# Fitting a minibinder to a rhodanese-like domain

How does a binder grip a surface that is both oily and charged? This site on a rhodanese-like domain-containing protein from Butyricicoccus mixes tyrosine, leucine and isoleucine with arginine and glutamate. Covering the oily groups can favor binding, but covering a charge costs it its surrounding water.

The target sequence: MQIYRKTTQQMMADTRDKLILDLRKNREFRLGTIPGAVHIYWEDLQNQMQELPKDKPIYMMCYTGETSDEFAQWMQEHGWEAYSIEDGYRGFYRWQITQE

The starting binder, a helical protein of 94 residues: MSEELKQEMLDALNRIKSRIDNRDEELMTARDREAILRYAKNATPENREKALSLLELIMELYMKADFDLTKMSEEDMQKILKKANEAIEMVKAA

Predicted structure:
């Protein structure tokens, strides 16, 4: 088990003031995203890491989770509370449609 | 399942097919995706998986074409058309 991974359910249960980042391309973001997410393509994020807050949890999403896993792991090693959302956006919409 | 949800799904599927037939640049919109997801949420488990399988195929092939339908191979377009037609039959039979 990786400490930098959270399921969609775990993220939604986290009631703290949190930052959700959608790391996908703009066209993916415009097709649909997690409500409240801020879009920043992962290549642009690489150049702006120092601007991310260290005083609140950061959840990151890509389509399958692979890129966000790499960012979350590195960020946790460098002092951020950072998480990758398991199975990315695909995991989110599959979770969403099971909710009543 | 309401007839409204079925019709929204059919409309989304027909829009996707029309864009392929017209060689548009845009294959699927957020409106289309939401209609498919709303249908899937309210469908039987079997029909839900058919709807999600179509959405996943569309996303896979659309990403492969760098989100530009004009770059998609004829083979890939035919895969989407086939699955969309199967989904239309599924919705009408339900």
């Amino acid at each position: 088990m990786q400490i930098y991974r959270k399921t969609t359910q775990q993220m939604m249960a986290d009631t703290r003031d949190k930052l959700i980042l959608d790391l996908r391309k703009n066209r993916e973001f415009r097709l649909g995203t997690i409500p409240g997410a801020v879009h920043i393509y992962w290549e642009d994020l690489q150049n702006q890491m120092q601007e991310l807050p260290k005083d609140k949890p950061i959840y990151m999403m890509c389509y399958t989770g692979e890129t966000s896993d790499e960012f979350a792991q590195w960020m946790q090693e460098h002092g951020w509370e950072a998480y990758s959302i398991e199975d990315g956006y695909r995991g989110f919409y599959r979770w969403q449609i099971t909710q009543e | 399942m309401s007839e409204e949800l079925k019709q929204e799904m059919l409309d989304a599927l027909n829009r996707i097919k029309s864009r392929i037939d017209n060689r548009d640049e845009e294959l699927m919109t957020a409106r289309d995706r939401e209609a498919i997801l709303r249908y899937a949420k309210n469908a039987t488990p079997e029909n839900r998986e058919k709807a999600l399988s179509l959405l996943e195929l569309i996303m896979e092939l659309y990403m492969k074409a760098d989100f530009d339908l004009t770059k998609m191979s004829e083979e890939d377009m035919q895969k989407i058309l086939k699955k969309a037609n199967e989904a239309i039959e599924m919705v009408k039979a339900a």

Every structure here is computed, and every outcome is inferred from those structures without any measurement. Each step edits the current lead and is compared with it.

## The target's arginines

Step 1. Binder E25 sits in a loop and only grazes target R27. What does reversing its charge with E25K do?

Result: Predicted affinity is about unchanged, and the lead stays. The lysine lies near R27, like charge beside like, but flexible side chains at the rim can probably avoid each other.

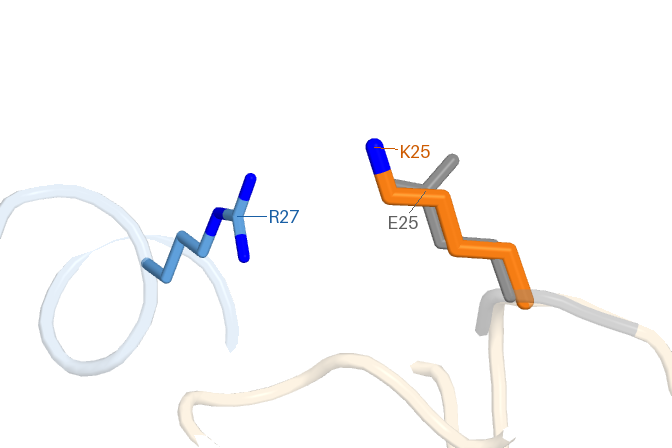
E25K beside target R27, with the old side chain gray, the new one orange and target residues blue. The close-ups each come from a single predicted structure, whose polar contacts are dashed; some don't hold up in repeat predictions, and the text doesn't count them.

Step 2. Binder E56, on helix 3, rests against target R90 and forms a salt bridge with R94. What if E56Q removes the charge?

Result: Predicted affinity holds level, so E56 stays. Glutamine keeps the R90 contact without the bridge, suggesting that this bridge adds little.

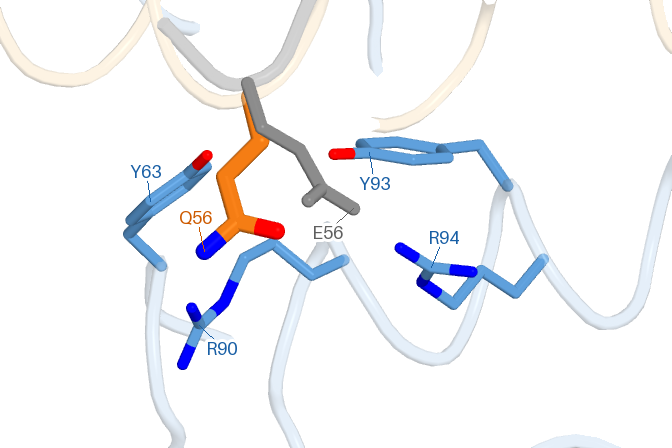
E56Q with target Y63, R90, Y93 and R94.

Step 3. What about E56D, which shortens that same acid facing target R90 and R94?

Result: Predicted affinity rises, and D56 enters the lead. Aspartate keeps both contacts and adds a hydrogen bond to target Y93, although binder E49 loses its own bridge to R94. The shorter chain probably places the carboxylate better, with less motion to give up on binding.

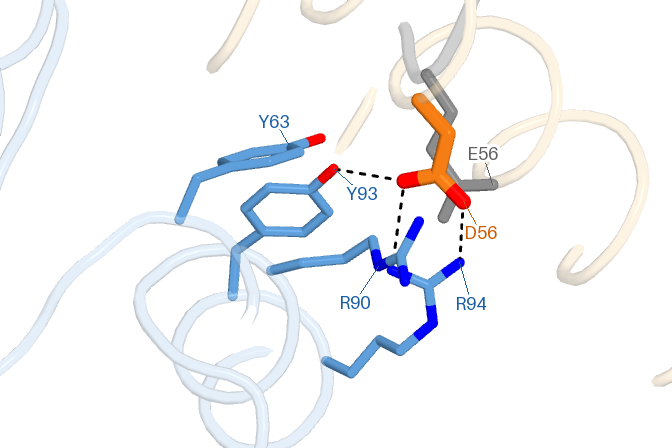
E56D with target Y63, R90, Y93 and R94.

## Helix 2 and the flanking loops

Step 4. Binder R33, on helix 2, hydrogen-bonds to target Y89 and the L31 backbone. Binder loop residue F67 lies against target R27, E28 and L31, with a backbone hydrogen bond to R27. How do R33F and F67H fare together?

Result: Predicted affinity rises, and both edits carry forward. F33 trades the hydrogen bonds for packing against target Y89 and Y93, while H67 gives up only L31. A ring may suit the tyrosines, and histidine the charged rim, but their contributions cannot be separated.

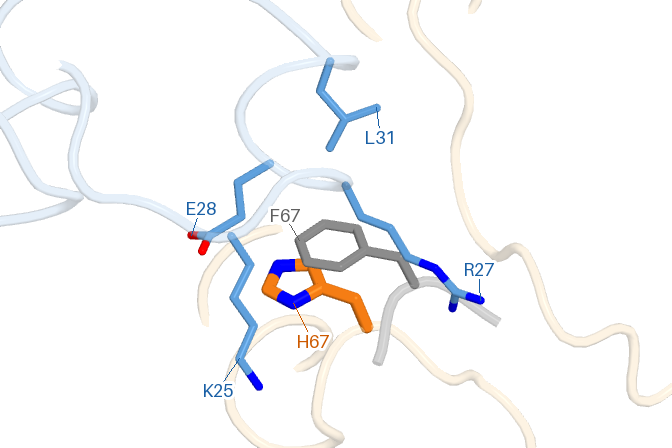
F67H with target K25, R27, E28 and L31.

Step 5. Binder E25 now touches target R27 and forms a salt bridge with it. What happens with E25R?

Result: There is no clear change in predicted affinity, and the lead stands. Like charges replace the bridge, while elsewhere binder K41 bonds to the target's Q99 backbone and binder M63 reaches E28. Charge at position 25 again seems to matter little.

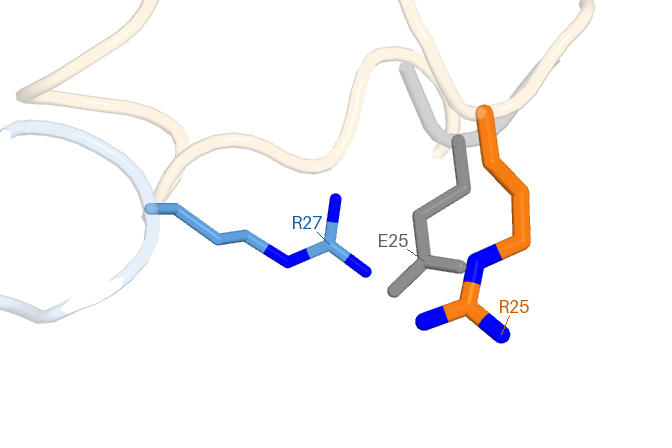
E25R beside target R27.

Step 6. Binder F33 covers target Y89 and Y93, K41 touches I97, and M63 meets the target's Y63. Binder D56 now bridges both R90 and R94 and bonds to Y93. What follows from F33L, K41E, D56S and M63L?

Result: Predicted affinity falls sharply, and the variant is dropped. The model finds no reliable placement for it. Losing both the ring and the aspartate is a plausible cause, but no single edit can be blamed.

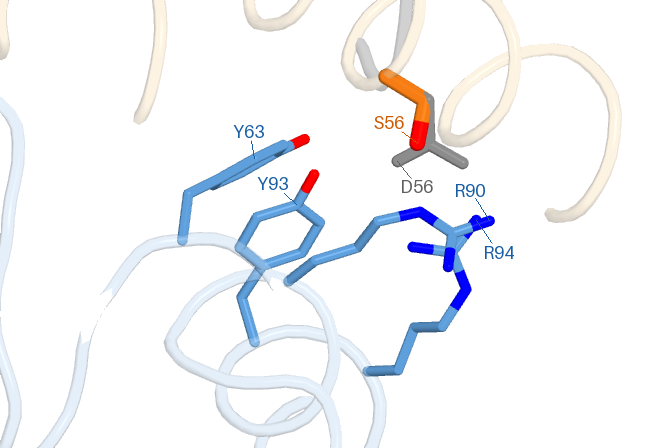
D56S, laid onto the earlier design's pose, with target Y63, R90, Y93 and R94.

Step 7. Binder K41, on helix 2, leans on target I97. How does the short, oily side chain of K41V compare?

Result: Predicted affinity falls, so lysine stays. Valine touches target I97 and E100, and binder E49 regains its bridge to R94, so the contacts do not explain the loss. Valine's poor fit to helices may contribute.

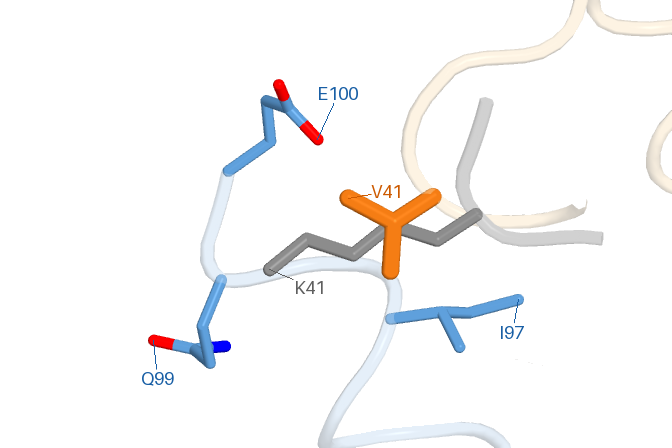
K41V with target I97, Q99 and E100.

## The face of helix 3

Step 8. Binder R48 lies against target I97 and L55 against Y93. Binder D56 holds R90, R94 and Y93, and D66 pairs with target K25. What do R48L, L55Q, D56P and D66P do?

Result: A steep fall in predicted affinity leaves the lead unchanged. No dependable pose emerges. Proline lacks the backbone NH that a helix needs and may distort helix 3, though the two lost acids could matter too.

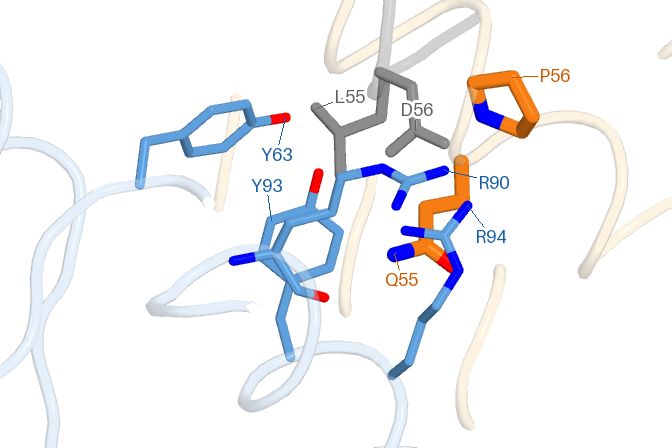
L55Q and D56P, laid onto the earlier design's pose, with target Y63, R90, Y93 and R94.

Step 9. Binder E25 pairs with target R27, and L52 nestles among Y93, R94 and I97. Binder E60 skims target Y63 and R90, while binder M63 rests on that same tyrosine. What comes of E25R, L52M, E60N and M63W?

Result: Predicted affinity rises, and all four edits join the lead. M52 keeps leucine's partners, N60 makes a backbone hydrogen bond with target Y63, and W63 spans target Y63 and T64. R25 lies against R27 despite their like charges. Elsewhere, binder K41 bonds to the Q99 backbone, E49 bridges R94, and M59 reaches Y93. Fuller coverage may explain the gain. E25R alone made little difference, and the others are not tested singly.

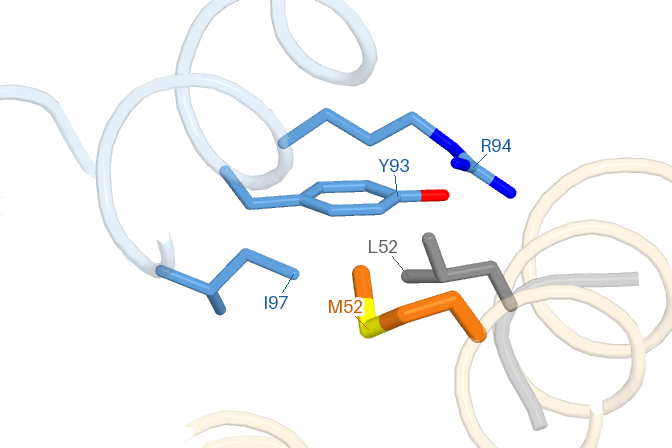
L52M with target Y93, R94 and I97.

Step 10. Binder S53 just brushes target R94, and L55 sits against Y93. What is the effect of S53D with L55V?

Result: Predicted affinity stays about the same, and neither edit is kept. D53 bridges R94 and V55 still meets Y93, but binder L37, K41 and M59 lose touch with target Y93, E100 and Y63, respectively. Another acid may add little where binder E49 and D56 already engage R94.

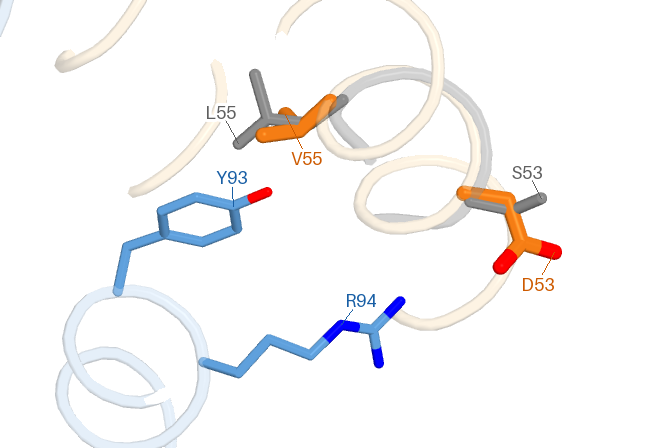
L55V and S53D with target Y93 and R94.

Step 11. Binder F33 covers target Y89 and Y93, and M52 touches Y93, R94 and I97. Binder D56 engages R90, R94 and Y93, and D66 pairs with target K25. How does the set F33Y, M52Y, D56L and D66N behave?

Result: The lead stays, because predicted affinity falls far. The complex cannot be modelled with confidence. The larger rings may crowd target Y93, and both acids lose their charge, but the cause is unresolved.

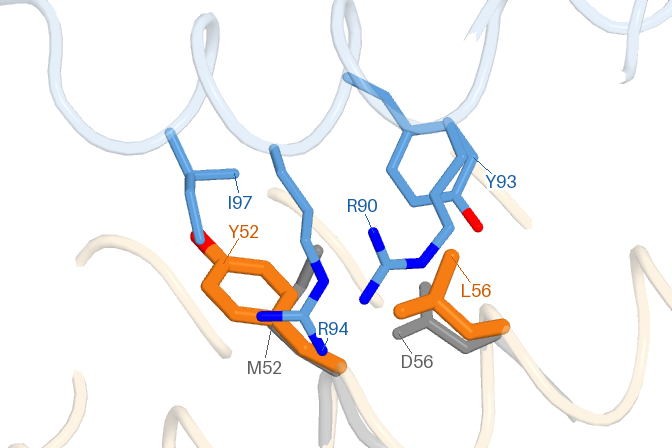
D56L and M52Y, laid onto the earlier design's pose, with target R90, Y93, R94 and I97.

## Around target L31 and the tyrosines

Step 12. Binder K6, on helix 1, has no lasting target contact, while A30, on helix 2, touches target L31. What do K6R and A30P change?

Result: Predicted affinity barely moves, and the lead is retained. R6 remains uninvolved and P30 still touches L31. Position 30 lies near the start of its helix, where proline is often tolerated.

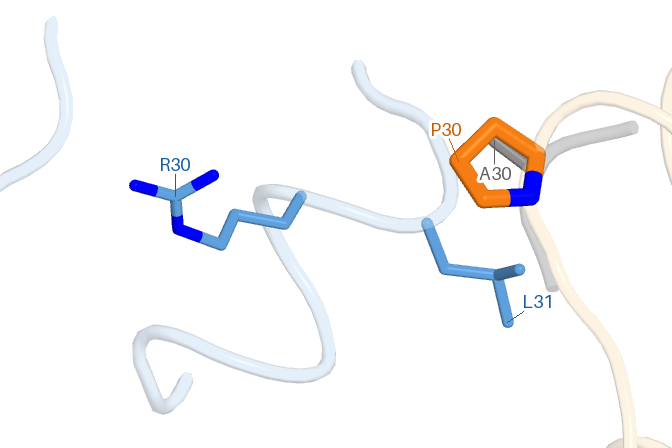
A30P with target R30 and L31.

Step 13. Binder M59, on helix 3, reaches target Y63, Y89 and Y93. What if M59L puts a branched side chain there?

Result: Predicted affinity falls, and methionine stays. Leucine keeps Y63 and Y93 but misses Y89, and binder K41 loses target E100. Methionine's longer, flexible chain probably fits better among the rings.

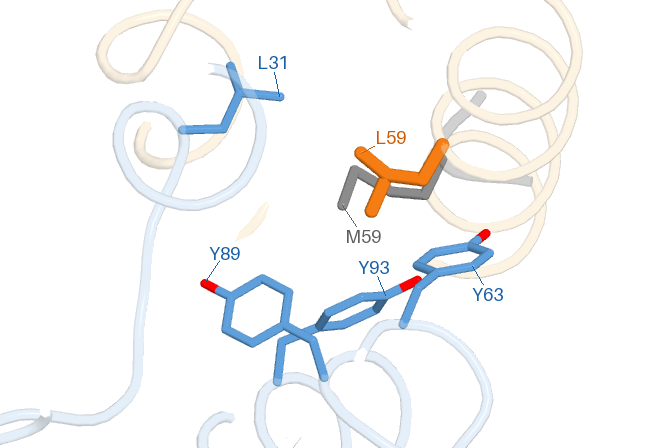
M59L with target L31, Y63, Y89 and Y93.

Step 14. Binder F33 lies on target Y89 and Y93, and D56 links R90, R94 and Y93. What happens when F33M and D56F are combined?

Result: Predicted affinity falls heavily, and both edits are discarded. No trustworthy pose is found. Phenylalanine cannot replace the salt bridges, but every variant that has lost its pose changes D56 along with something else, so its role remains an inference.

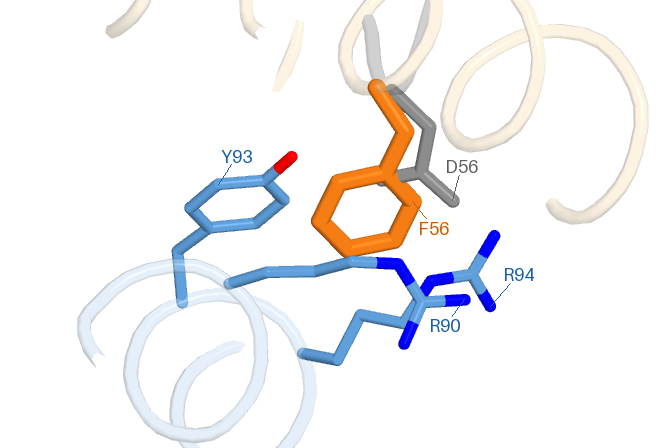
D56F, laid onto the earlier design's pose, with target R90, Y93 and R94.

Step 15. Binder K41 touches target I97 and E100 and bonds to the Q99 backbone. Binder L55 meets Y93, M59 meets Y63, Y89 and Y93, and D68 grazes R27. Where do K41A, L55I, M59Q and D68L take the design?

Result: Predicted affinity falls a long way, and the lead is unchanged. A41 keeps only I97, I55 stays on Y93, Q59 leaves the tyrosines for L31, and L68 makes no stable contact. Binder D56 stops packing against R90, N60 loses its hydrogen bond, and D66 trades its K25 bridge for a backbone bond. Binder F33 and Y62 pick up L31 and R27. Positions 41 and 59 are likely contributors, since other edits there each lowered predicted affinity.

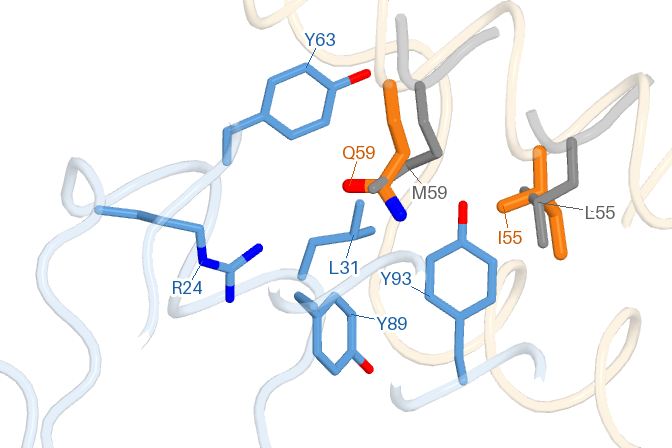
M59Q and L55I with target R24, L31, Y63, Y89 and Y93.

Step 16. Binder L55 rests on target Y93. What does L55V do by itself?

Result: Predicted affinity is essentially level, so leucine stays. Valine keeps Y93, while binder L37 loses that ring and K41 loses E100. Either oily side chain seems sufficient here.

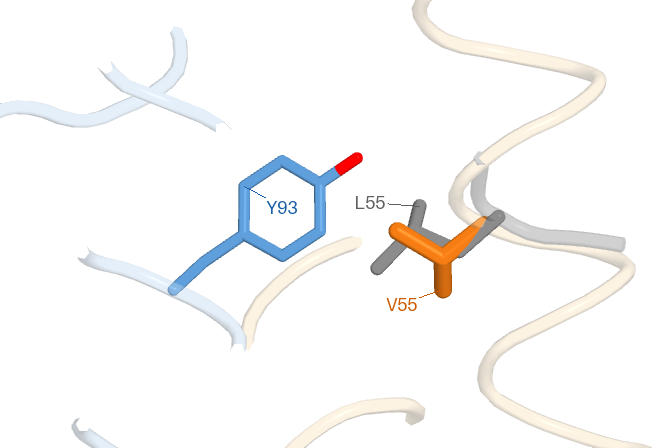
L55V beside target Y93.

## What this target wants

The best design comes from step 9, with predicted affinity far above the start. It carries E25R, R33F, L52M, E56D, E60N, M63W and F67H, and its interface is modelled with confidence.

Its sequence: MSEELKQEMLDALNRIKSRIDNRDRELMTARDFEAILRYAKNATPENREKAMSLLDLIMNLYWKADHDLTKMSEEDMQKILKKANEAIEMVKAA

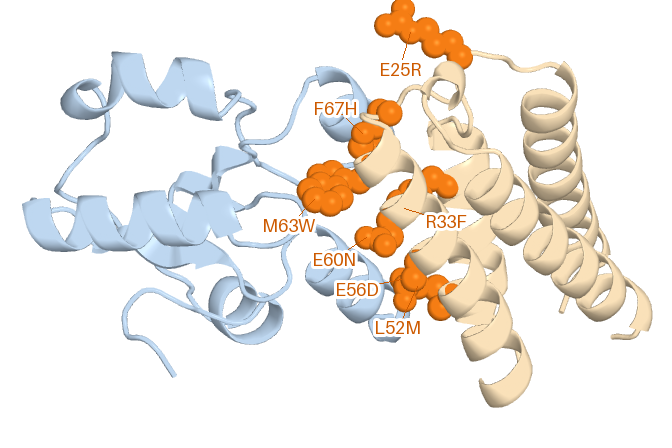
The final complex, with the target pale blue, the binder pale orange and side chains that differ from the start as orange spheres.

The predictions favor a short acid at binder position 56, reaching target R90, R94 and Y93, and methionine at 59 among the tyrosines. They prefer lysine to valine at 41, beside target I97. Further support, though only in combination, goes to F33 over target Y89 and Y93, M52 near I97, N60 and W63 at target Y63, and H67 at the charged rim.

Binder position 25 accepts either charge, 55 accepts leucine or valine, and an extra acid at 53 shows no clear benefit. The predictions argue against shortening binder K41 or M59, and against sets of edits that remove D56 while also disturbing the packing around it.